Q: What surface does this nanobody cover on its target, ferrous iron transport protein A from Actinomycetes?

Target sequence: MRQDWPAGALAAGSRVVVVRDPGWDGPWRNEFLGTIDAMGAPEPVEHRHARAGELAYWVTFDEPQYDGDGDGPYRKAWIWDRYLRPSP

Starting nanobody: QVQLVESGGGLVQAGDSLRLSCAASGRTLSTYKMGWFRQALGKEREFVAVINWITDKMYYTDSVKGRFTISRDNAKNTVYLQMNSLKPEDTAVYYCARAYGPVGPRYSDSDYYNYWGQGTQVTVSS

Here is the predicted structure of the unmutated complex.
């Protein structure tokens, strides 16, 4: 089950920055660093604003984060590919 | 895919109580927020209540505060809406909504949610 990693997807352990998206603003108060988590493979997002086949990933955060509703702290979340950039 | 199945709707009199249930079935994903919207005949769908599955924070629209209580059962992947002191203006189709990750800025916007049920009718007669 967890070994069904899609071809071309970011690998578990990859470092990422969670960023805003100009076309559909992100749900987080800040941009922040994290790591792709192996707890589950990336899966397609089923949402009218997602691009066809757009994946979402489990990401573990370097620092606790708060969402746009002020809820938190979160230490990991399911994050759409559009909000992810590779980090050194 | 994930399906949401509402139950517990019906015809009741003003002052009565009802309990709605919504169970998620199919492929299981971690729930972020899950809750209820409603749509009365001739009106737009409106936010009713939501529970944050991670923090247990709960939000309600003003017209139901003190009368409705949202709750959850993690083992059953189910959310409940206990509706007390029902009024005729509560008459609507009630829709279950689920997000497994934040997708927009506000929980009260219907675009926030990934999955929706088919709805269950609640009718409150005077």
């Amino acid at each position: 089950m967890r070994q069904d990693w899609p071809a071309g997807a970011l690998a578990a352990g990859s470092r990422v920055v969670v960023v805003r998206d100009p076309g559909w603003d992100g749900p987080w108060r800040n941009e922040f660093l994290g790591t792709i988590d192996a707890m589950g493979a990336p899966e397609p997002v089923e949402h009218r604003h997602a691009r066809a086949g757009e994946l979402a990933y489990w990401v573990t955060f370097d620092e606790p984060q708060y969402d746009g509703d002020g809820d938190g702290p979160y230490r990991k979340a399911w994050i759409w590919d559009r909000y992810l950039r590779p980090s050194p | 895919q994930v399906q949401l199945v509402e139950s517990g709707g019906g015809l009741v009199q003003a002052g009565d109580s009802l309990r709605l249930s919504c169970a998620a079935s199919g492929r299981t994903l971690s729930t972020y927020k899950m809750g209820w919207f409603r749509q009365a005949l001739g009106k737009e769908r409106e936010f009713v209540a939501v529970i944050n599955w991670i923090t247990d924070k709960m939000y309600y629209t003003d017209s139901v505060k003190g009368r409705f209580t949202i709750s959850r059962d993690n083992a059953k992947n189910t959310v409940y809406l206990q509706m007390n002191s029902l009024k005729p203006e509560d008459t609507a189709v009630y829709y279950c909504a689920r997000a497994y990750g934040p997708v927009g800025p506000r929980y009260s916007d219907s675009d926030y949610y990934n999955y929706w049920g088919q709805g269950t009718q609640v009718t409150v007669s005077s």

A: It covers an acidic loop bearing target D67, D69 and D71, aromatic patches around W28, Y74, W78 and W80, and a polar stretch from E43 to H49. Numbering is sequential along each chain, not by an antibody scheme. All structures and binding effects here are computed, with nothing measured. Every swap is in the binder, and each candidate is compared with the reference, the best design so far.

Q: Binder K33 in CDR1 forms salt bridges with target D67, D69 and D71, while D109 and S110 in CDR3 have no stable partners. Does K33R+D109S+S110E compromise binding?

A: No, it is predicted to roughly match the reference, which stays. Arginine keeps the same salt bridges, so either positive side chain seems to suit the acidic loop.

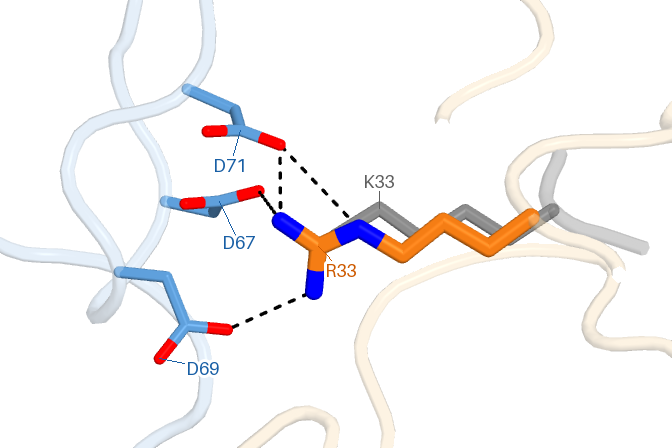
K33R beside target D67, D69 and D71, with the old side chain gray, the new one orange and target residues blue. In every panel, a dashed line is a polar contact in that particular model; a bond that most other predictions lack is treated as absent in the text.

Q: G104 in CDR3 grazes target W24 and P27. Would dropping G104D mean missing a better binder?

A: No, predicted binding declines, and the model cannot place the binder reliably. This spot may need glycine's small size or backbone freedom.

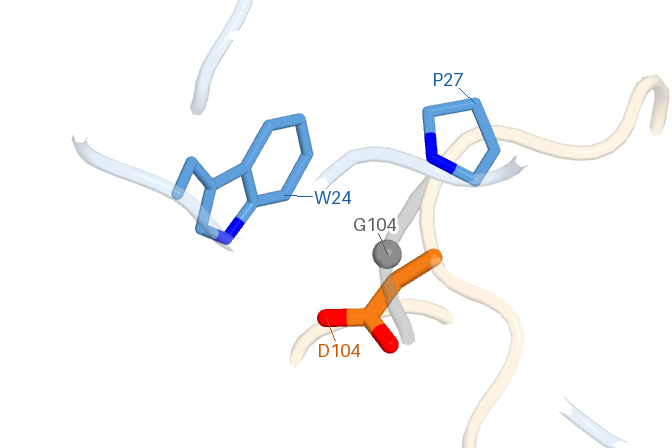
G104D with target W24 and P27.

Q: Binder L29 brushes target E43, I54 rests on Y74, D56 has no stable partner, and V103 lies against H47 and W80. How would you classify the effect of L29F+I54F+D56G+V103L on binding?

A: Decreased, by prediction, with no dependable pose. Added bulk could crowd the interface, but no single swap can be blamed.

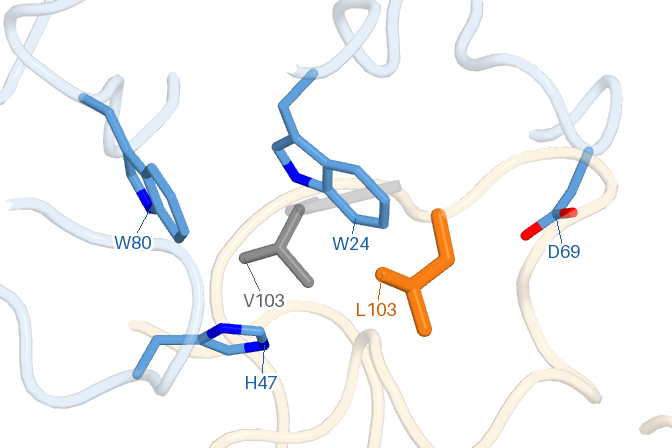
V103L, laid onto the earlier design's pose, with target W24, H47, D69 and W80.

Q: Y112 in CDR3 only skims target H47 and D69. Does Y112F compromise binding?

A: Yes, predicted binding falls and the pose becomes uncertain. Only a hydroxyl is removed, and such faint contacts don't explain the loss.

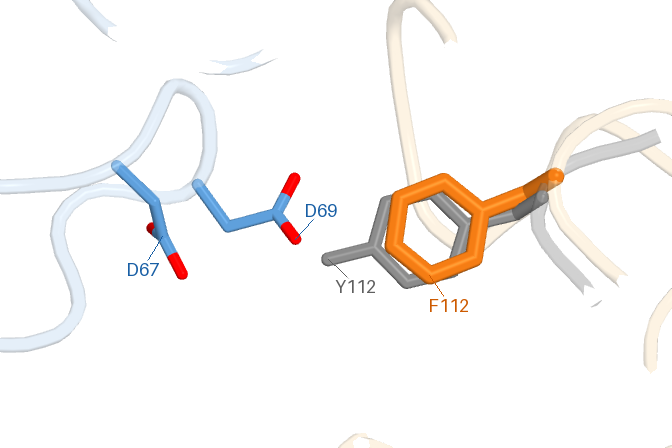
Y112F near target D67 and D69.

Q: I'm tempted to skip Y112A, at that same lightly touching tyrosine. Would I miss a better binder?

A: Yes, it is predicted to bind better and becomes the reference. Alanine makes no lasting contact, but binder L29 now meets target W78 and binder P105 meets target W24, while binder D111 stops packing against target H49. Removing the ring altogether may let CDR3 settle differently.

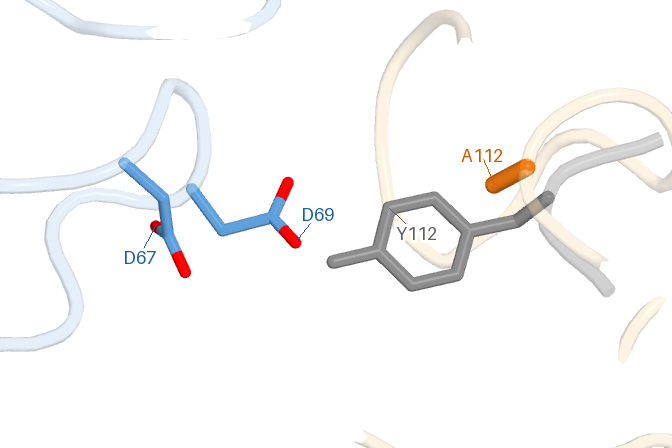
Y112A near target D67 and D69.

Q: Binder I54 sits against target Y74, Y100 against W78, and N114 hydrogen-bonds to the E46 backbone. Does I54R+Y100V+N114D raise or lower binding?

A: It lowers it in the model. R54 and V100 keep those partners, and R54 also bonds to the target K76 backbone. D114 trades its hydrogen bond for contact with target H47, a possible cost that isn't isolated.

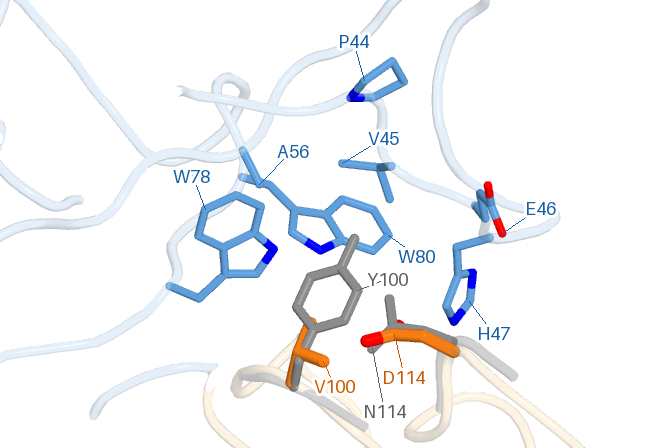
Y100V and N114D with target E46, H47, W78 and W80.

Q: Binder K33 pairs with the target's acidic loop. In CDR2, N52 hydrogen-bonds to target D71 and Y74, T55 touches G72, and Y59 bonds to D71. Does K33M+N52H+T55K+Y59R compromise binding?

A: Yes, predicted binding drops sharply, and no convincing pose emerges. The swaps probably dismantle the polar network around target D71, which positive charges at other positions evidently don't replace.

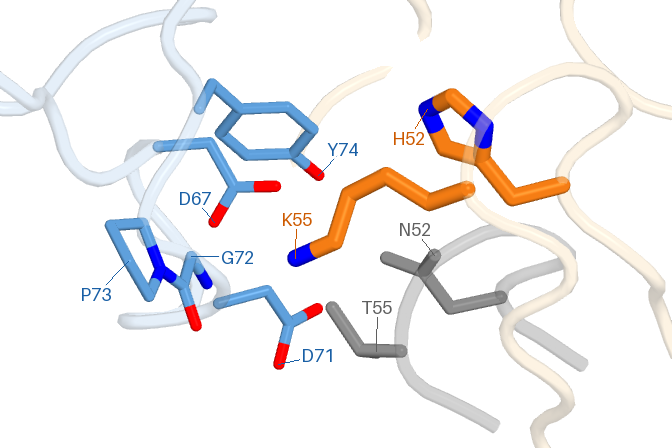
N52H and T55K with target D67, D71, G72 and Y74.

Q: Y100 in CDR3 leans on target W78. Would leaving out Y100D cost me a better binder?

A: Yes, predicted binding improves, so it is carried forward. Aspartate only grazes target W78, and binder S30 replaces L29 against that ring. The tyrosine may have hindered a better fit, though these contacts don't settle it.

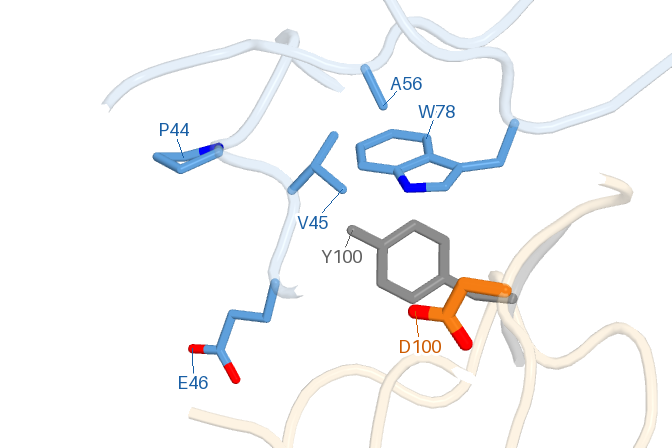
Y100D with target V45, E46 and W78.

Q: Binder R27 forms a salt bridge with target E43, I54 contacts Y74, and Y59 hydrogen-bonds to D71. How do you classify R27L+I54S+Y59L?

A: As a large predicted decrease. Both leucines lose hold of the target, and S54 hardly reaches target Y74. Removing polar partners from target carboxylates is a likely cause.

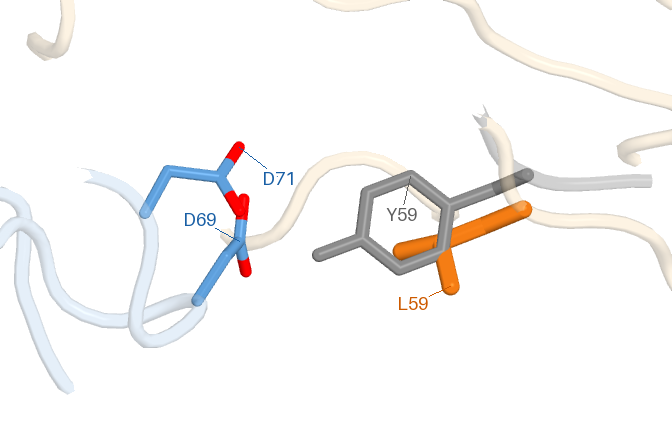
Y59L with target D69 and D71.

Q: In CDR3, P102 nestles against target P27, W28 and D67, and G104 brushes W24, P27 and Y83. R106 bonds to target D25 and G68, and both it and Y107 engage D69. Does P102A+G104S+R106Y+Y107L compromise binding?

A: Yes, severely, by prediction. A102 and L107 keep most of their contacts, but Y106 loses the arginine's salt bridge and hydrogen bonds. Binder K33 also releases target D71. Lost charge and an altered loop shape could both contribute.

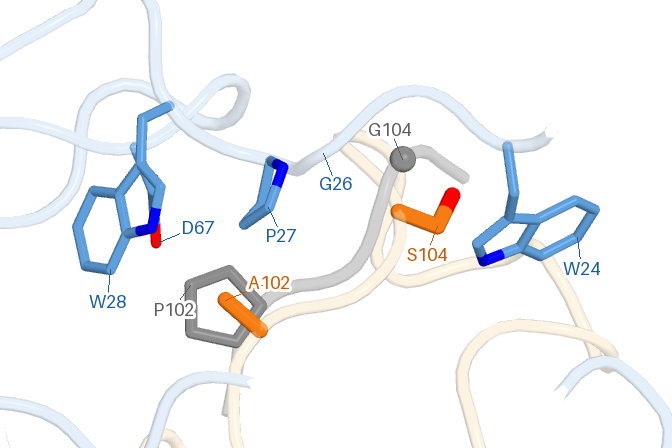
P102A and G104S with target W24, P27, W28 and D67.

Q: Binder V103 touches target W80, D111 bonds to H47, R48 and H49, and N114 to the E46 backbone. If I drop V103Y+D111Y+N114F, do I miss a better binder?

A: No, it is expected to bind about the same, so the reference stands. Y111 loses the aspartate's contacts, but Y103 fits against target P27, W80 and Y83, and F114 against H47 and W80. Aromatic packing may offset the lost polar bonds.

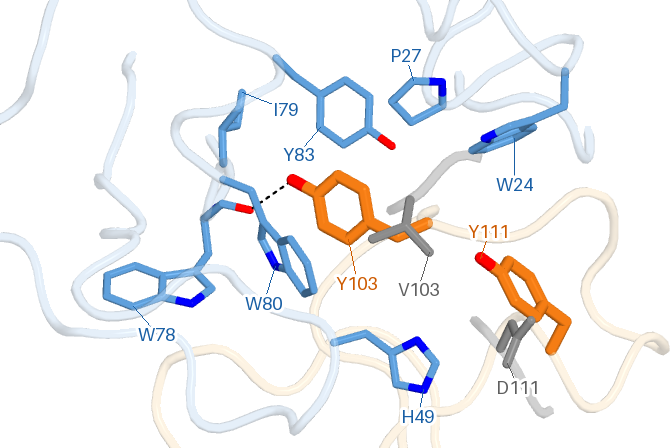
V103Y and D111Y with target P27, H49, W80 and Y83.

Q: Binder S30 lies against target W58 and W78, K33 pairs with the acidic loop, and D109 has no steady partner. What is the effect of S30K+K33R+D109S?

A: Predicted binding increases, making this the reference. K30 keeps both tryptophan contacts and adds a salt bridge to target E43, while R33 retains the lysine's salt bridges. Lysine plausibly suits position 30, with a greasy stem for the rings and a charged tip for the acid, though it isn't tested alone.

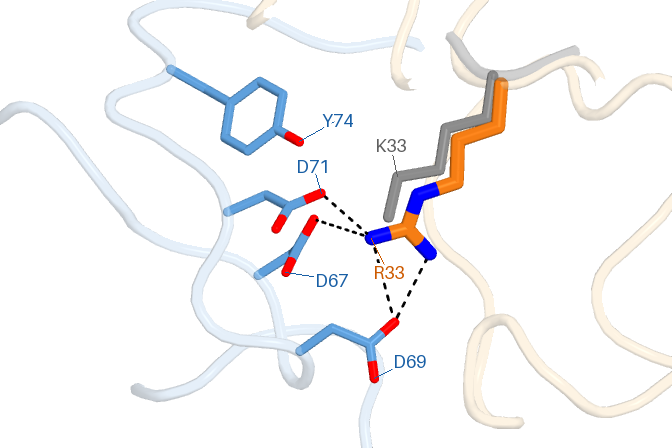
K33R with target D67, D69, D71 and Y74.

Q: Binder T55 touches target G72 and Y74, G101 skims W78, and the G104 and Y107 backbones bond to Y83 and D69 respectively. Does T55S+G101F+G104N+Y107N compromise binding?

A: Yes, the predicted loss is large. S55, F101 and N104 make new contacts, but the backbone bonds to target Y83 and D69 disappear. Replacing the glycines may distort CDR3, in keeping with G104D.

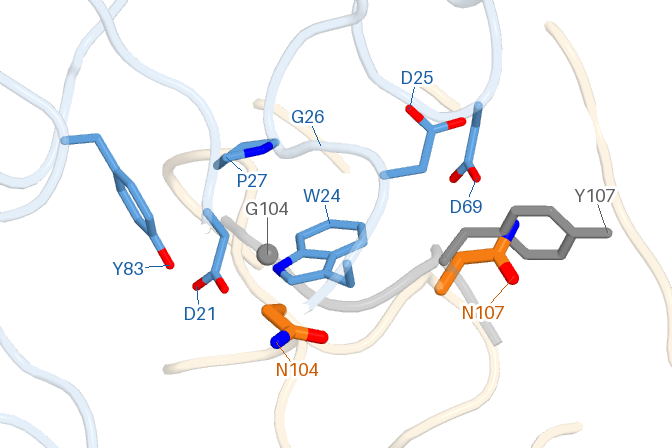
G104N and Y107N with target W24, P27, D69 and Y83.

Q: Y107 also packs against target D69. Would discarding Y107R mean missing a better binder?

A: No, modelled binding declines. Arginine gains a salt bridge to target D71, but binder R33, K57 and Y59 each give up contact with the acidic loop. It may be competing for a site that is already well served.

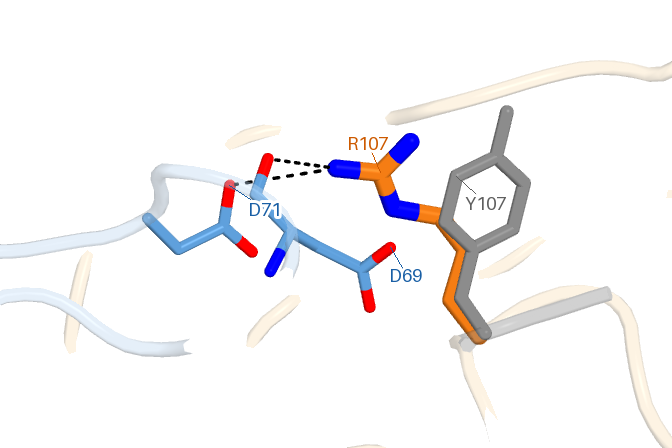
Y107R with target D69 and D71.

Q: Binder T31 and S110 have no stable partners, I54 rests on target Y74, and Y115 on E46. How do you classify T31I+I54T+S110P+Y115D?

A: Predicted binding increases, and all these swaps are carried forward. The new residues make little contact themselves. However, binder D100 now hydrogen-bonds to target W78 and W80, and binder T28 to target E43, while some contacts with the acidic loop fade. The benefit seems indirect and can't be assigned to one swap.

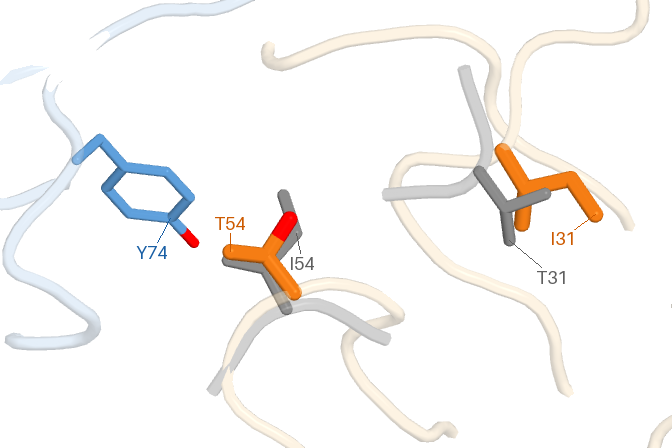
I54T and T31I, with target Y74.

Q: T55 in CDR2 touches target G72. Does T55I compromise binding?

A: No, it is predicted to be about level, and the reference is kept. Isoleucine also reaches target Y74, but binder D115 sits near the like-charged target E46, perhaps cancelling any gain.

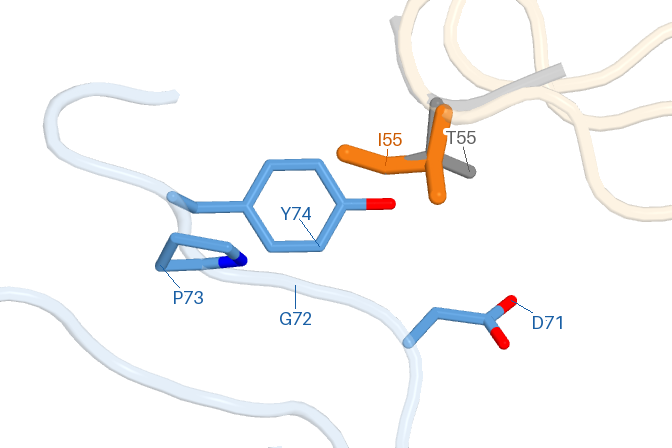
T55I with target D71, G72, P73 and Y74.

Q: Binder K30 engages target E43, W58 and W78, T54 grazes Y74, and D100 bonds to W78 and W80. Would skipping the reversion K30S+T54I+D100Y lose me a better binder?

A: No, it is predicted to bind far worse. I54 regains its packing on target Y74, but the bonds from binder positions 28 and 30 to target E43 vanish, as do those from position 100 to the tryptophans. Those losses probably dominate.

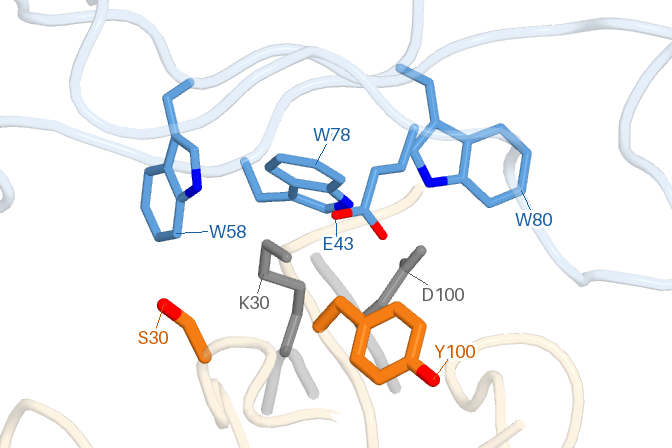
K30S and D100Y with target E43, W58, W78 and W80.

Q: Binder R33 pairs with the acidic loop, V103 contacts target W24, W80 and Y83, P105 contacts W24, and A112 brushes H47. How do you classify R33L+V103I+P105Y+A112S?

A: As a predicted decrease. I103 and Y105 leave target W24 for H47 and H49 respectively, and S112 changes little. L33 forfeits the salt bridges, a likely but unproven cause.

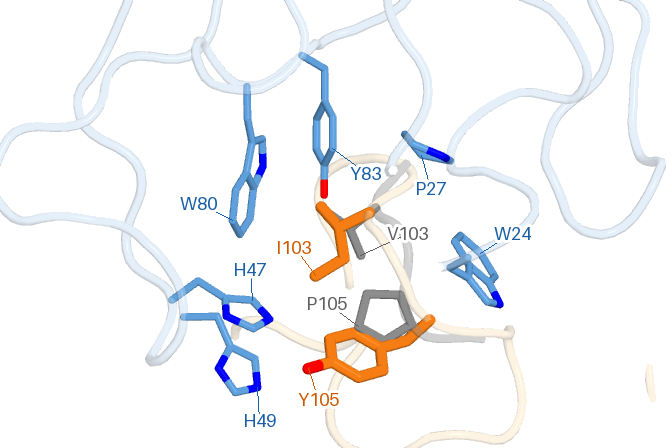
V103I and P105Y with target W24, H47, H49 and W80.

Q: Binder D100 hydrogen-bonds to target W78 and W80. Does D100Y alone compromise binding?

A: Yes, predicted binding falls steeply. Tyrosine still touches target W78 but loses both hydrogen bonds, and binder T28 releases target E43. This isolates position 100, where a compact carboxylate appears well suited to accept bonds from the tryptophans' ring NH groups.

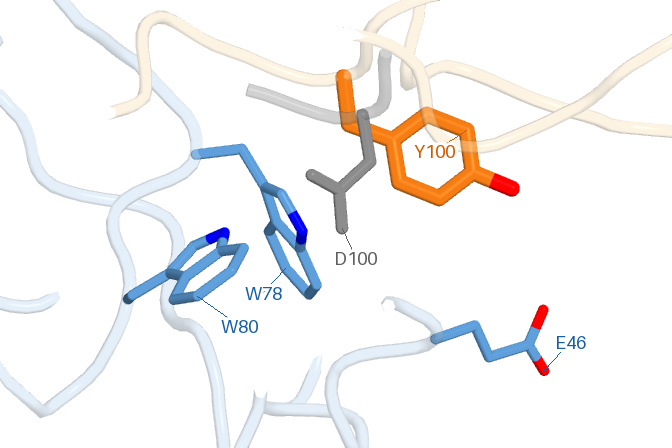
D100Y with target E46, W78 and W80.

Q: Which design is best overall?

A: The one carrying S30K+T31I+K33R+I54T+Y100D+D109S+S110P+Y112A+Y115D. It is predicted to bind far better than the start, with a confidently modelled interface.

Final nanobody: QVQLVESGGGLVQAGDSLRLSCAASGRTLKIYRMGWFRQALGKEREFVAVINWTTDKMYYTDSVKGRFTISRDNAKNTVYLQMNSLKPEDTAVYYCARADGPVGPRYSSPDAYNDWGQGTQVTVSS

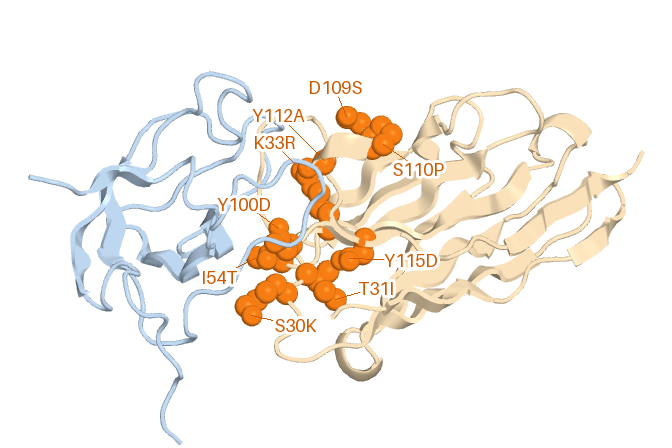
The whole final complex, with the target pale blue, the binder pale orange and side chains that differ from the start as orange spheres.

Q: What does this target want from a binder?

A: The predictions favor lysine or arginine at binder position 33, facing target D67, D69 and D71, supported by binder N52, Y59, R106 and Y107. At target W78 and W80, they favor aspartate at binder position 100. Binder K30 bridges the neighboring tryptophan surface and target E43, though its evidence comes from grouped swaps.

Binder P102, V103, G104 and P105 fit the target's ring-rich patch of W24, P27, W28, W80 and Y83. Glycine is preferred at binder position 104 and alanine at 112, while 55 accepts threonine or isoleucine.

The predictions argue against tyrosine at binder position 100, aspartate at 104, phenylalanine at 112 and arginine at 107. They also disfavor the combinations that strip polar partners from the acidic loop. An added contact seems to help only when the surrounding network survives.